User: The target is the osmotically inducible protein OsmC from Flammeovirga: MKIELKRVSEGVRFEATSEEGNTLHIDAGKGKMDGMGQGSAFSPMQLVLTGVAGCAVFDLIHILKKQRQDVKDVKINVEGDRKDATPSPFEKVNIHFDLYGDIDEKKASRAVELAVEKYCSVAEMVKSTATITHSYTVIK

The starting minibinder is: QSAVDRALDEAERDARESMDYLLKTPDSEGNPEAGKRKAISMYEDYLVDEIDDLRDKGVSEDRLRELANRFAPLFEEFKRRLAAQ

Co-folded model of the target and the binder:
Amino acid sequence: MKIELKRVSEGVRFEATSEEGNTLHIDAGKGKMDGMGQGSAFSPMQLVLTGVAGCAVFDLIHILKKQRQDVKDVKINVEGDRKDATPSPFEKVNIHFDLYGDIDEKKASRAVELAVEKYCSVAEMVKSTATITHSYTVIK
Amino acid sequence: QSAVDRALDEAERDARESMDYLLKTPDSEGNPEAGKRKAISMYEDYLVDEIDDLRDKGVSEDRLRELANRFAPLFEEFKRRLAAQ
Repeated sequence: MKIELKRVSEGVRFEATSEEGNTLHIDAGKGKMDGMGQGSAFSPMQLVLTGVAGCAVFDLIHILKKQRQDVKDVKINVEGDRKDATPSPFEKVNIHFDLYGDIDEKKASRAVELAVEKYCSVAEMVKSTATITHSYTVIK
Repeated sequence: QSAVDRALDEAERDARESMDYLLKTPDSEGNPEAGKRKAISMYEDYLVDEIDDLRDKGVSEDRLRELANRFAPLFEEFKRRLAAQ
């Protein structure tokens, strides 16, 4: 797996391109980096949270479908608390799933557990420095 | 027992449908061989969870052993069909 990054502004905005040609942008927060950051794209740490949530939700959807649960939609809130240190990795990450559909509570609980704790490769990487917690709500 | 027999037959039917679903939708993220290993693990988790669900509903260990014996050839069939893709 390869990606390439190139600078696309006078500041510190970079474009990342995957081997398949998909792109996203990164930037520093507004006013950060001596004013070079404009807050115009995701920060690197926000992409880590996005990666954890995205990885977990792909597995969650597969597990729920295999369990024959009628999943209409999934919404995710992910929050990370950084260690007060240098460097400052996440020390806590919480992932909350809103599960829309006629979904059995026992199956929902099991699916979230498997997705986050067993199958999510990104969560496995993050666990070395952070405590990962998860929760869900089934919404009809 | 007739209600238990129906529950076991339904569990086996559901296991065949889940196999067919997983064969049609392999994980395409990254390495295809890793995706196949993951699909095997997910199907195994599903089969174990079906047995556990019936145990929680009070099905006897003897009847759960019967279901596990039905699942074993399904699991081997899944692995064979997945490898042929």

Where do they meet?

Model: At a largely helical patch of the target that is rich in positive charge. The binder's first helix lies against target K65, K66 and the loop residue R68. Its second helix brings K38, S41, M42 and D45 around target Y119, and pairs D45, D49, D53 and D56 with target K118, R110 and K106. All structures here come from models, and the effects on binding are predicted from those modelled interfaces, not measured.

User: Would the binder bind better or worse after M42T?

Model: Worse, by the prediction. M42, on the second helix, rests against target I63 and Y119. Threonine keeps the backbone hydrogen bond to Y119 but loses the packing with both, touching target K66 instead. Its short, branched side chain probably cannot fill the space that a long, flexible methionine does. The starting design remains the template, the best so far, on which each mutant is built.

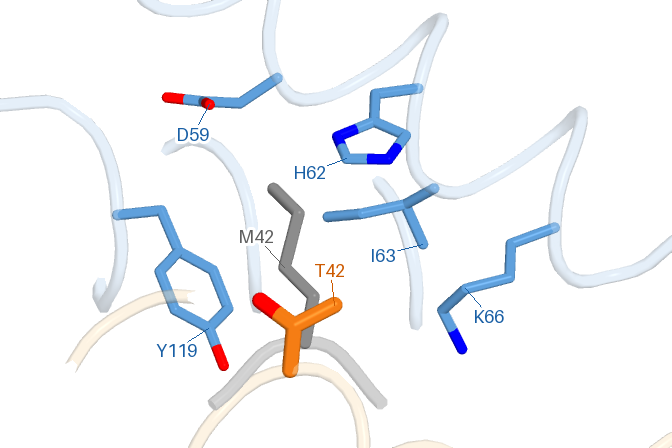
M42T near target D59, H62, I63, K66 and Y119, with the old side chain gray, the new one orange and target residues blue. Throughout, dashed lines are the polar contacts of just the one model drawn; the text counts only contacts that most of the models share.

User: Is D45L a neutral change as far as binding goes?

Model: No, it's predicted to be detrimental. D45 lies against target L114, forms a salt bridge with K118 and hydrogen-bonds to Y119. Leucine might suit L114, but it can make neither polar interaction, which may explain the loss. The mutant has no reliable modelled position on the target, so its contacts are unknown.

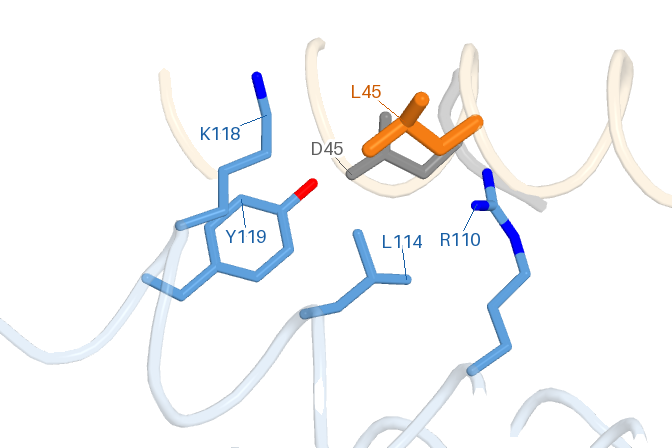
D45L beside target R110, L114, K118 and Y119.

User: Were the binder to carry Y21L+S41N+D56Y, how would it fare relative to the template?

Model: Likely worse, according to the model. In the template, Y21 leans on target K65 and K66, S41 hydrogen-bonds to target Y119, and D56 pairs with target K106. The mutant gives up an aromatic ring, a small hydroxyl side chain and a negative charge together. Its placement is uncertain, and no single mutation can be blamed.

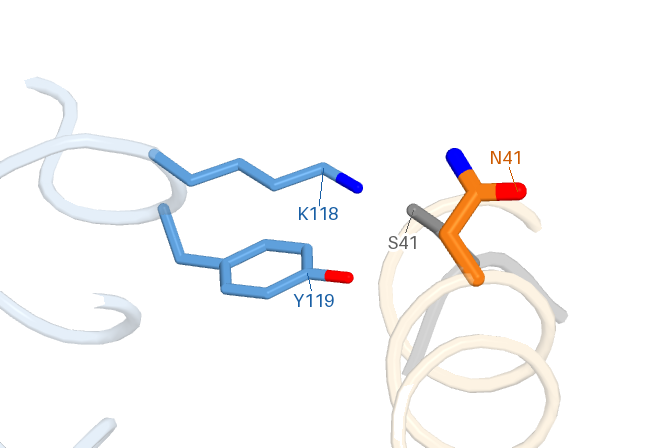
S41N beside target K118 and Y119.

User: Tell me if S18A+T25S+D27F compromises binding.

Model: No, predicted binding is intact, at about the template's level. Alanine at 18 loses the serine's hydrogen bond to the backbone of target K66. In the binder's loop, position 25 only grazes target H62 with either side chain, while F27 settles against H62 where D27 had no lasting contact. Binder Y21 also gains a hydrogen bond to H62. Gains and losses may cancel, or all may be minor. None of these mutations is kept.

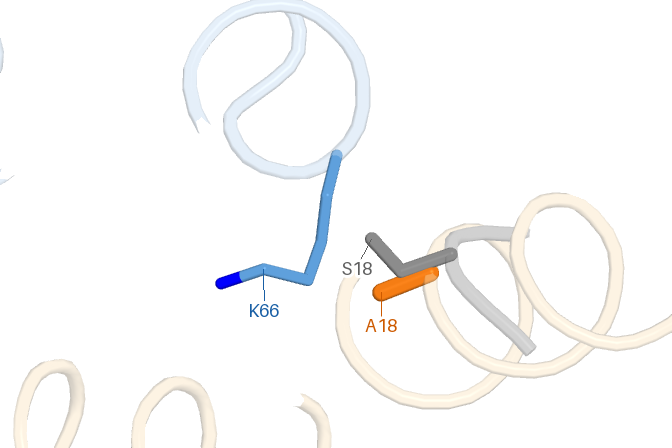
S18A beside target K66.

User: After D14E, would the binder bind better or worse?

Model: Neither, it's predicted to be similar. D14, on the first helix, just brushes target R68, and the longer glutamate finds no consistent partner. The charge is unchanged and there seems to be little contact to lose, so the template keeps D14.

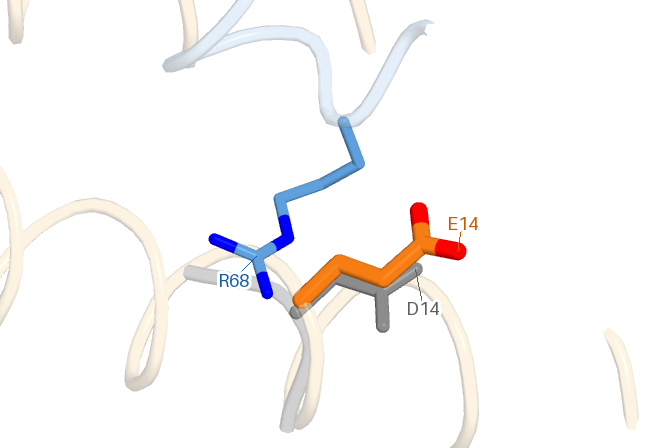
D14E near target R68.

User: Is D49Y neutral?

Model: No, the model finds it detrimental. D49, on the second helix, both lies against target R110 and forms a salt bridge with it. Tyrosine preserves the packing but has no charge for the bridge, and binder Y21 also loses touch with target K65. Mere contact with this arginine appears to be a poor substitute for a charge pair.

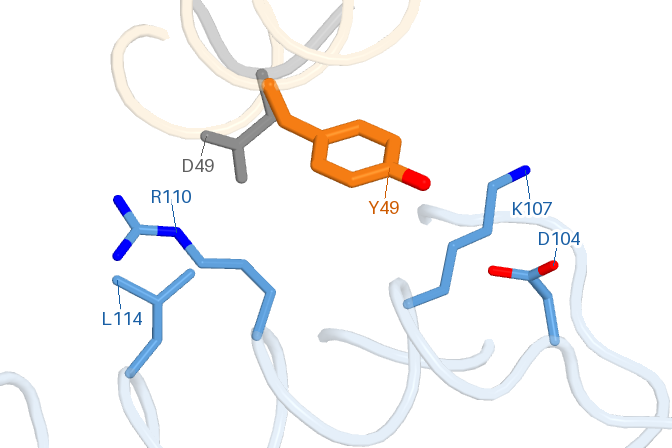
D49Y among target D104, K107, R110 and L114.

User: How would a binder carrying E29I+D49K+E50R compare with the template?

Model: Likely far worse, the prediction says. E29, in the loop, has no stable contact, and E50 only skims target K107, but D49 is the partner of target R110. The mutant removes three acids and puts two positive side chains near a positive surface. Repulsion is a plausible cause, although the model cannot place this binder with confidence and the mutations aren't separated.

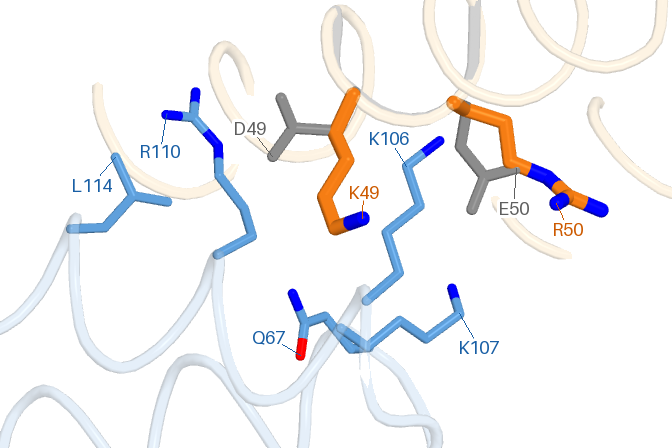
D49K+E50R, laid onto the template's pose, with target Q67, K106, K107, R110 and L114.

User: Tell me whether S41E+E50I+D53G compromises binding.

Model: Yes, predicted binding is severely compromised. Glutamate may be too large for the spot where S41 meets target Y119. E50I removes an acid near target K107, and D53G removes a salt bridge to target K106 while putting glycine, which tends to destabilize helices, into the second helix. With no dependable arrangement of the complex, these remain possibilities.

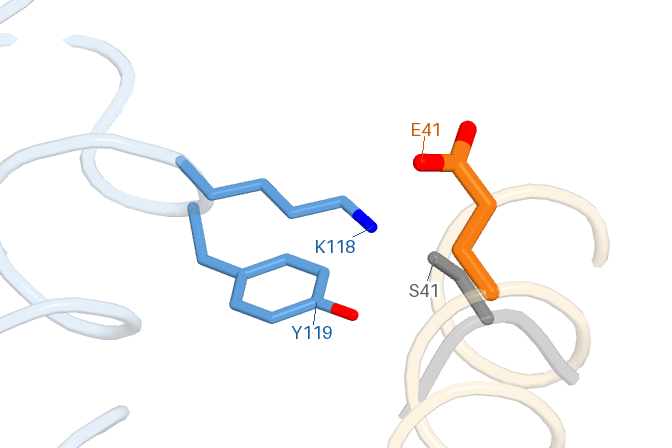
S41E beside target K118 and Y119.

User: Better or worse after E17Q+K38L+D45V?

Model: Much worse, in the prediction. Each original residue makes a salt bridge: E17 with target R68, K38 with target D59, and D45 with target K118. K38 and D45 also touch target Y119. All three replacements are uncharged, and no trustworthy binding position emerges. The result agrees with D45L, but it doesn't show how much each loss matters.

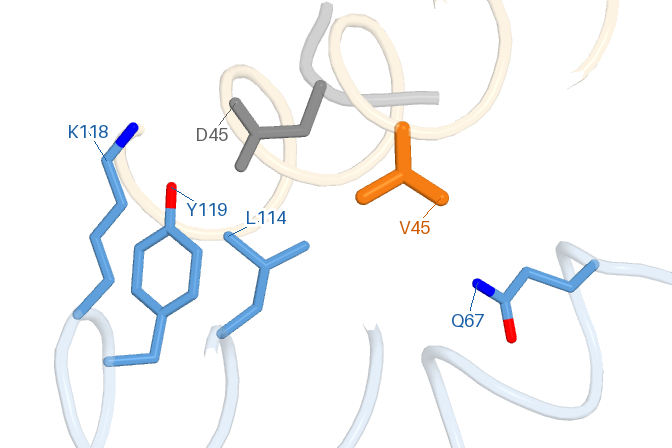
D45V with target Q67, L114, K118 and Y119.

User: Is E17L+T25S+D53K a neutral combination?

Model: No, it's expected to be strongly detrimental. Leucine cannot keep E17's salt bridge to target R68, and D53K sets a positive charge where an acid paired with target K106. T25S alters only a faint contact with target H62 and appeared earlier in a neutral mutant. That points toward the charge changes, though only by inference, since this mutant's docking is unresolved.

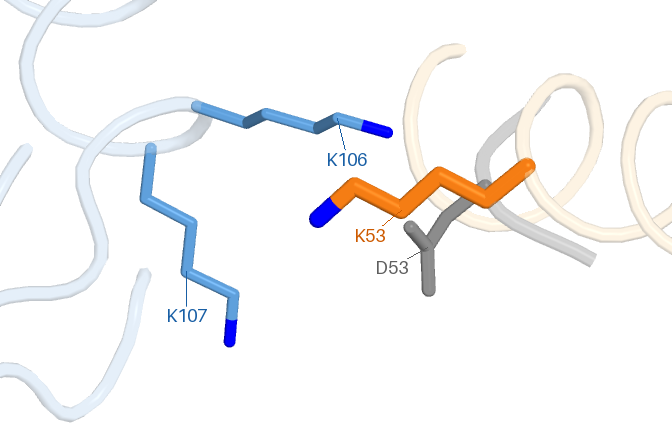
D53K facing target K106 and K107.

User: Were the binder to carry L22D, how would it do against the target?

Model: Likely far better than the template, by the prediction. L22, on the first helix, offers target K66 only nonpolar contact. Aspartate still lies against that lysine, and adds a salt bridge to it and a hydrogen bond to target H62. A short acid seems well placed to satisfy both polar neighbors at once. The L22D mutant becomes the template.

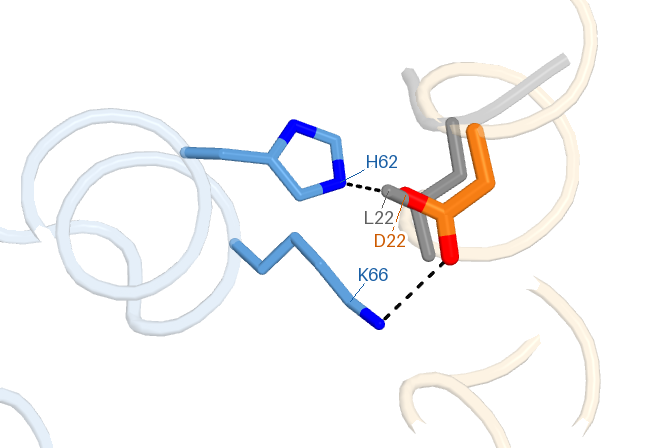
L22D beside target H62 and K66.

User: Tell me if Y21E compromises binding in this template.

Model: Yes, the model says it does. Y21 now spreads across target H62, K65 and K66. Glutamate trades all that for a salt bridge with target R68. Binder M42 gains contact with target D59, but D22 loses its packing with K66 and T25 its packing with H62. The broad ring appears to be worth more here than another charge pair, so Y21 stays.

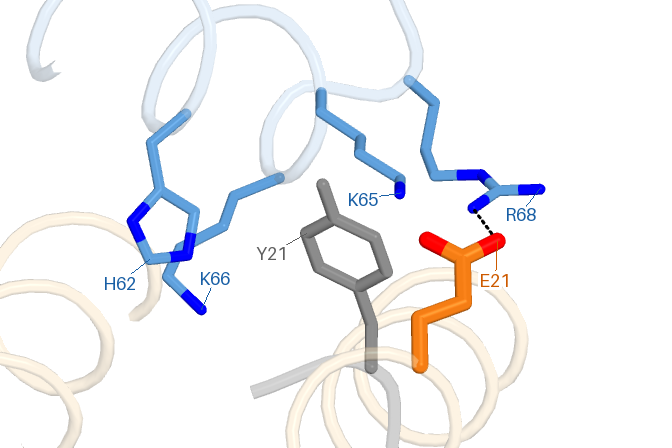
Y21E with target H62, K65, K66 and R68.

User: Would the binder bind better or worse with T25A?

Model: Neither, the computed result is similar. In this template T25 sits against target H62, which the smaller alanine hardly reaches. That loop contact seems to contribute little. The template is unchanged.

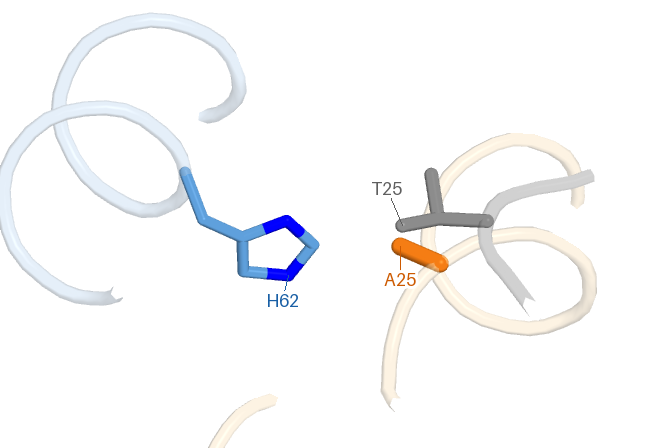
T25A beside target H62.

User: Does D49N count as neutral?

Model: No, it's predicted to be highly detrimental. Asparagine is nearly the size of aspartate and hydrogen-bonds to target R110, but the salt bridge and packing are gone. Tyrosine also fared worse here, on the earlier template. With both uncharged replacements falling short, the negative charge is probably what matters at 49.

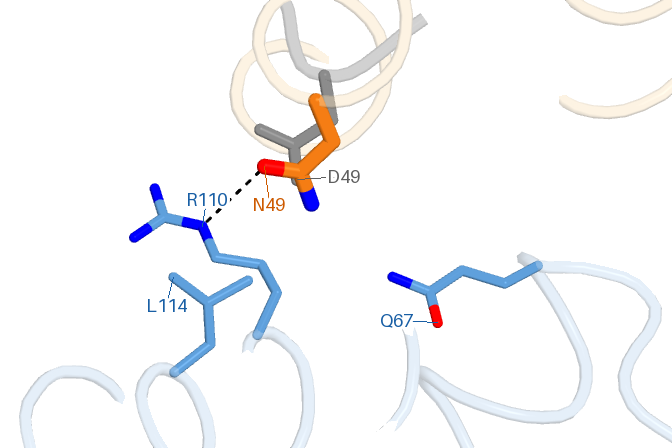
D49N with target Q67, R110 and L114.

User: How would the binder fare with E29N?

Model: Likely on par with the template, going by the model. Neither side chain at this loop position holds a contact with the target. Unlike the acid at 49, this one has no partner, which may be why its removal goes unnoticed. E29 stays.

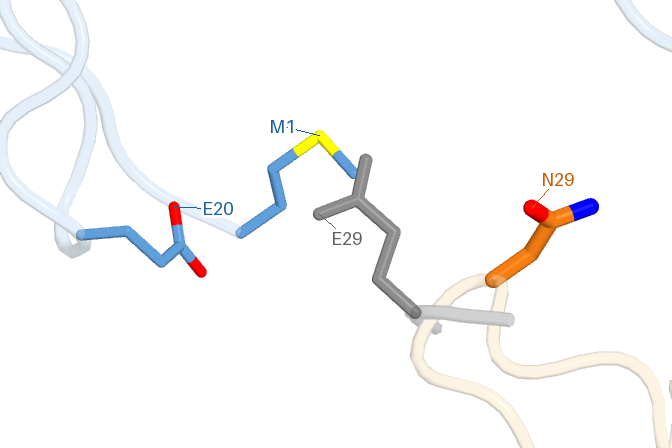
E29N shown with target M1 and E20.

User: Tell me if D14W+D27F+E44Q compromises binding.

Model: It doesn't; it strengthens predicted binding. In this template D14 has a salt bridge and a backbone hydrogen bond with target R68. Tryptophan gives up both but still lies against the arginine, a common partner for aromatic rings. F27 adds contact with target H62, where D27 had nothing stable, and position 44 engages the target neither before nor after. Elsewhere, binder D53 gains a salt bridge to target K107, and binder M42 exchanges contact with target H62 for D59. The rings may explain the gain, but neither is tested alone, and D27F also appeared in a neutral mutant. All three mutations are carried forward.

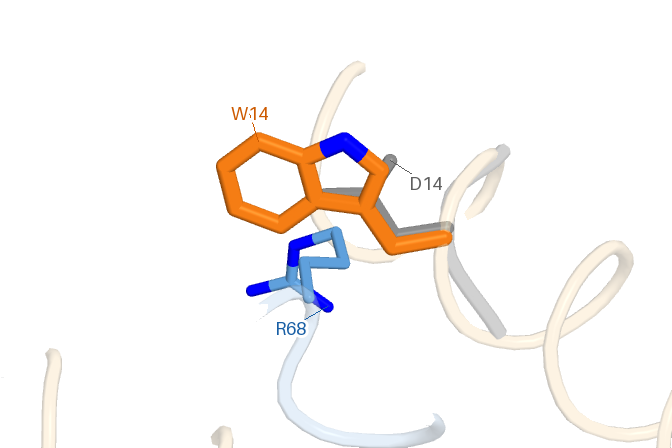
D14W beside target R68.

User: Which design is best overall?

Model: The one with D14W+L22D+D27F+E44Q, predicted to bind far better than the start, with a confidently modelled interface: QSAVDRALDEAERWARESMDYDLKTPFSEGNPEAGKRKAISMYQDYLVDEIDDLRDKGVSEDRLRELANRFAPLFEEFKRRLAAQ

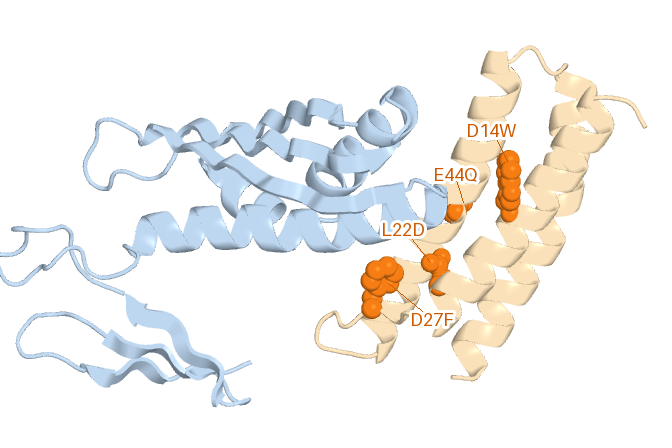
The whole final complex, with the target pale blue, the binder pale orange and the side chains that differ from the start as orange spheres.

User: What does this target want from a binder?

Model: The predictions favor acids placed directly against its positive residues. The clearest cases are binder D22, meeting target K66 and H62, and D49, meeting R110. D45 also appears important, bridging to target K118 and hydrogen-bonding to Y119. D53 and D56 near target K106, the small S41 against Y119, and K38 opposite target D59 complete the polar contacts, though these were changed only in combinations.

They also favor large side chains where there is surface to cover: binder Y21 across target H62, K65 and K66, and M42 against target I63 and Y119. Rings at 14 and 27, facing target R68 and H62, have support only as part of a group. Loop positions 25 and 29 look tolerant.

The models argue against removing the charge at 45 or 49, shortening M42 to threonine, or swapping the ring at 21 for an acid, and, less directly, against positive residues facing target K106, K107 and R110.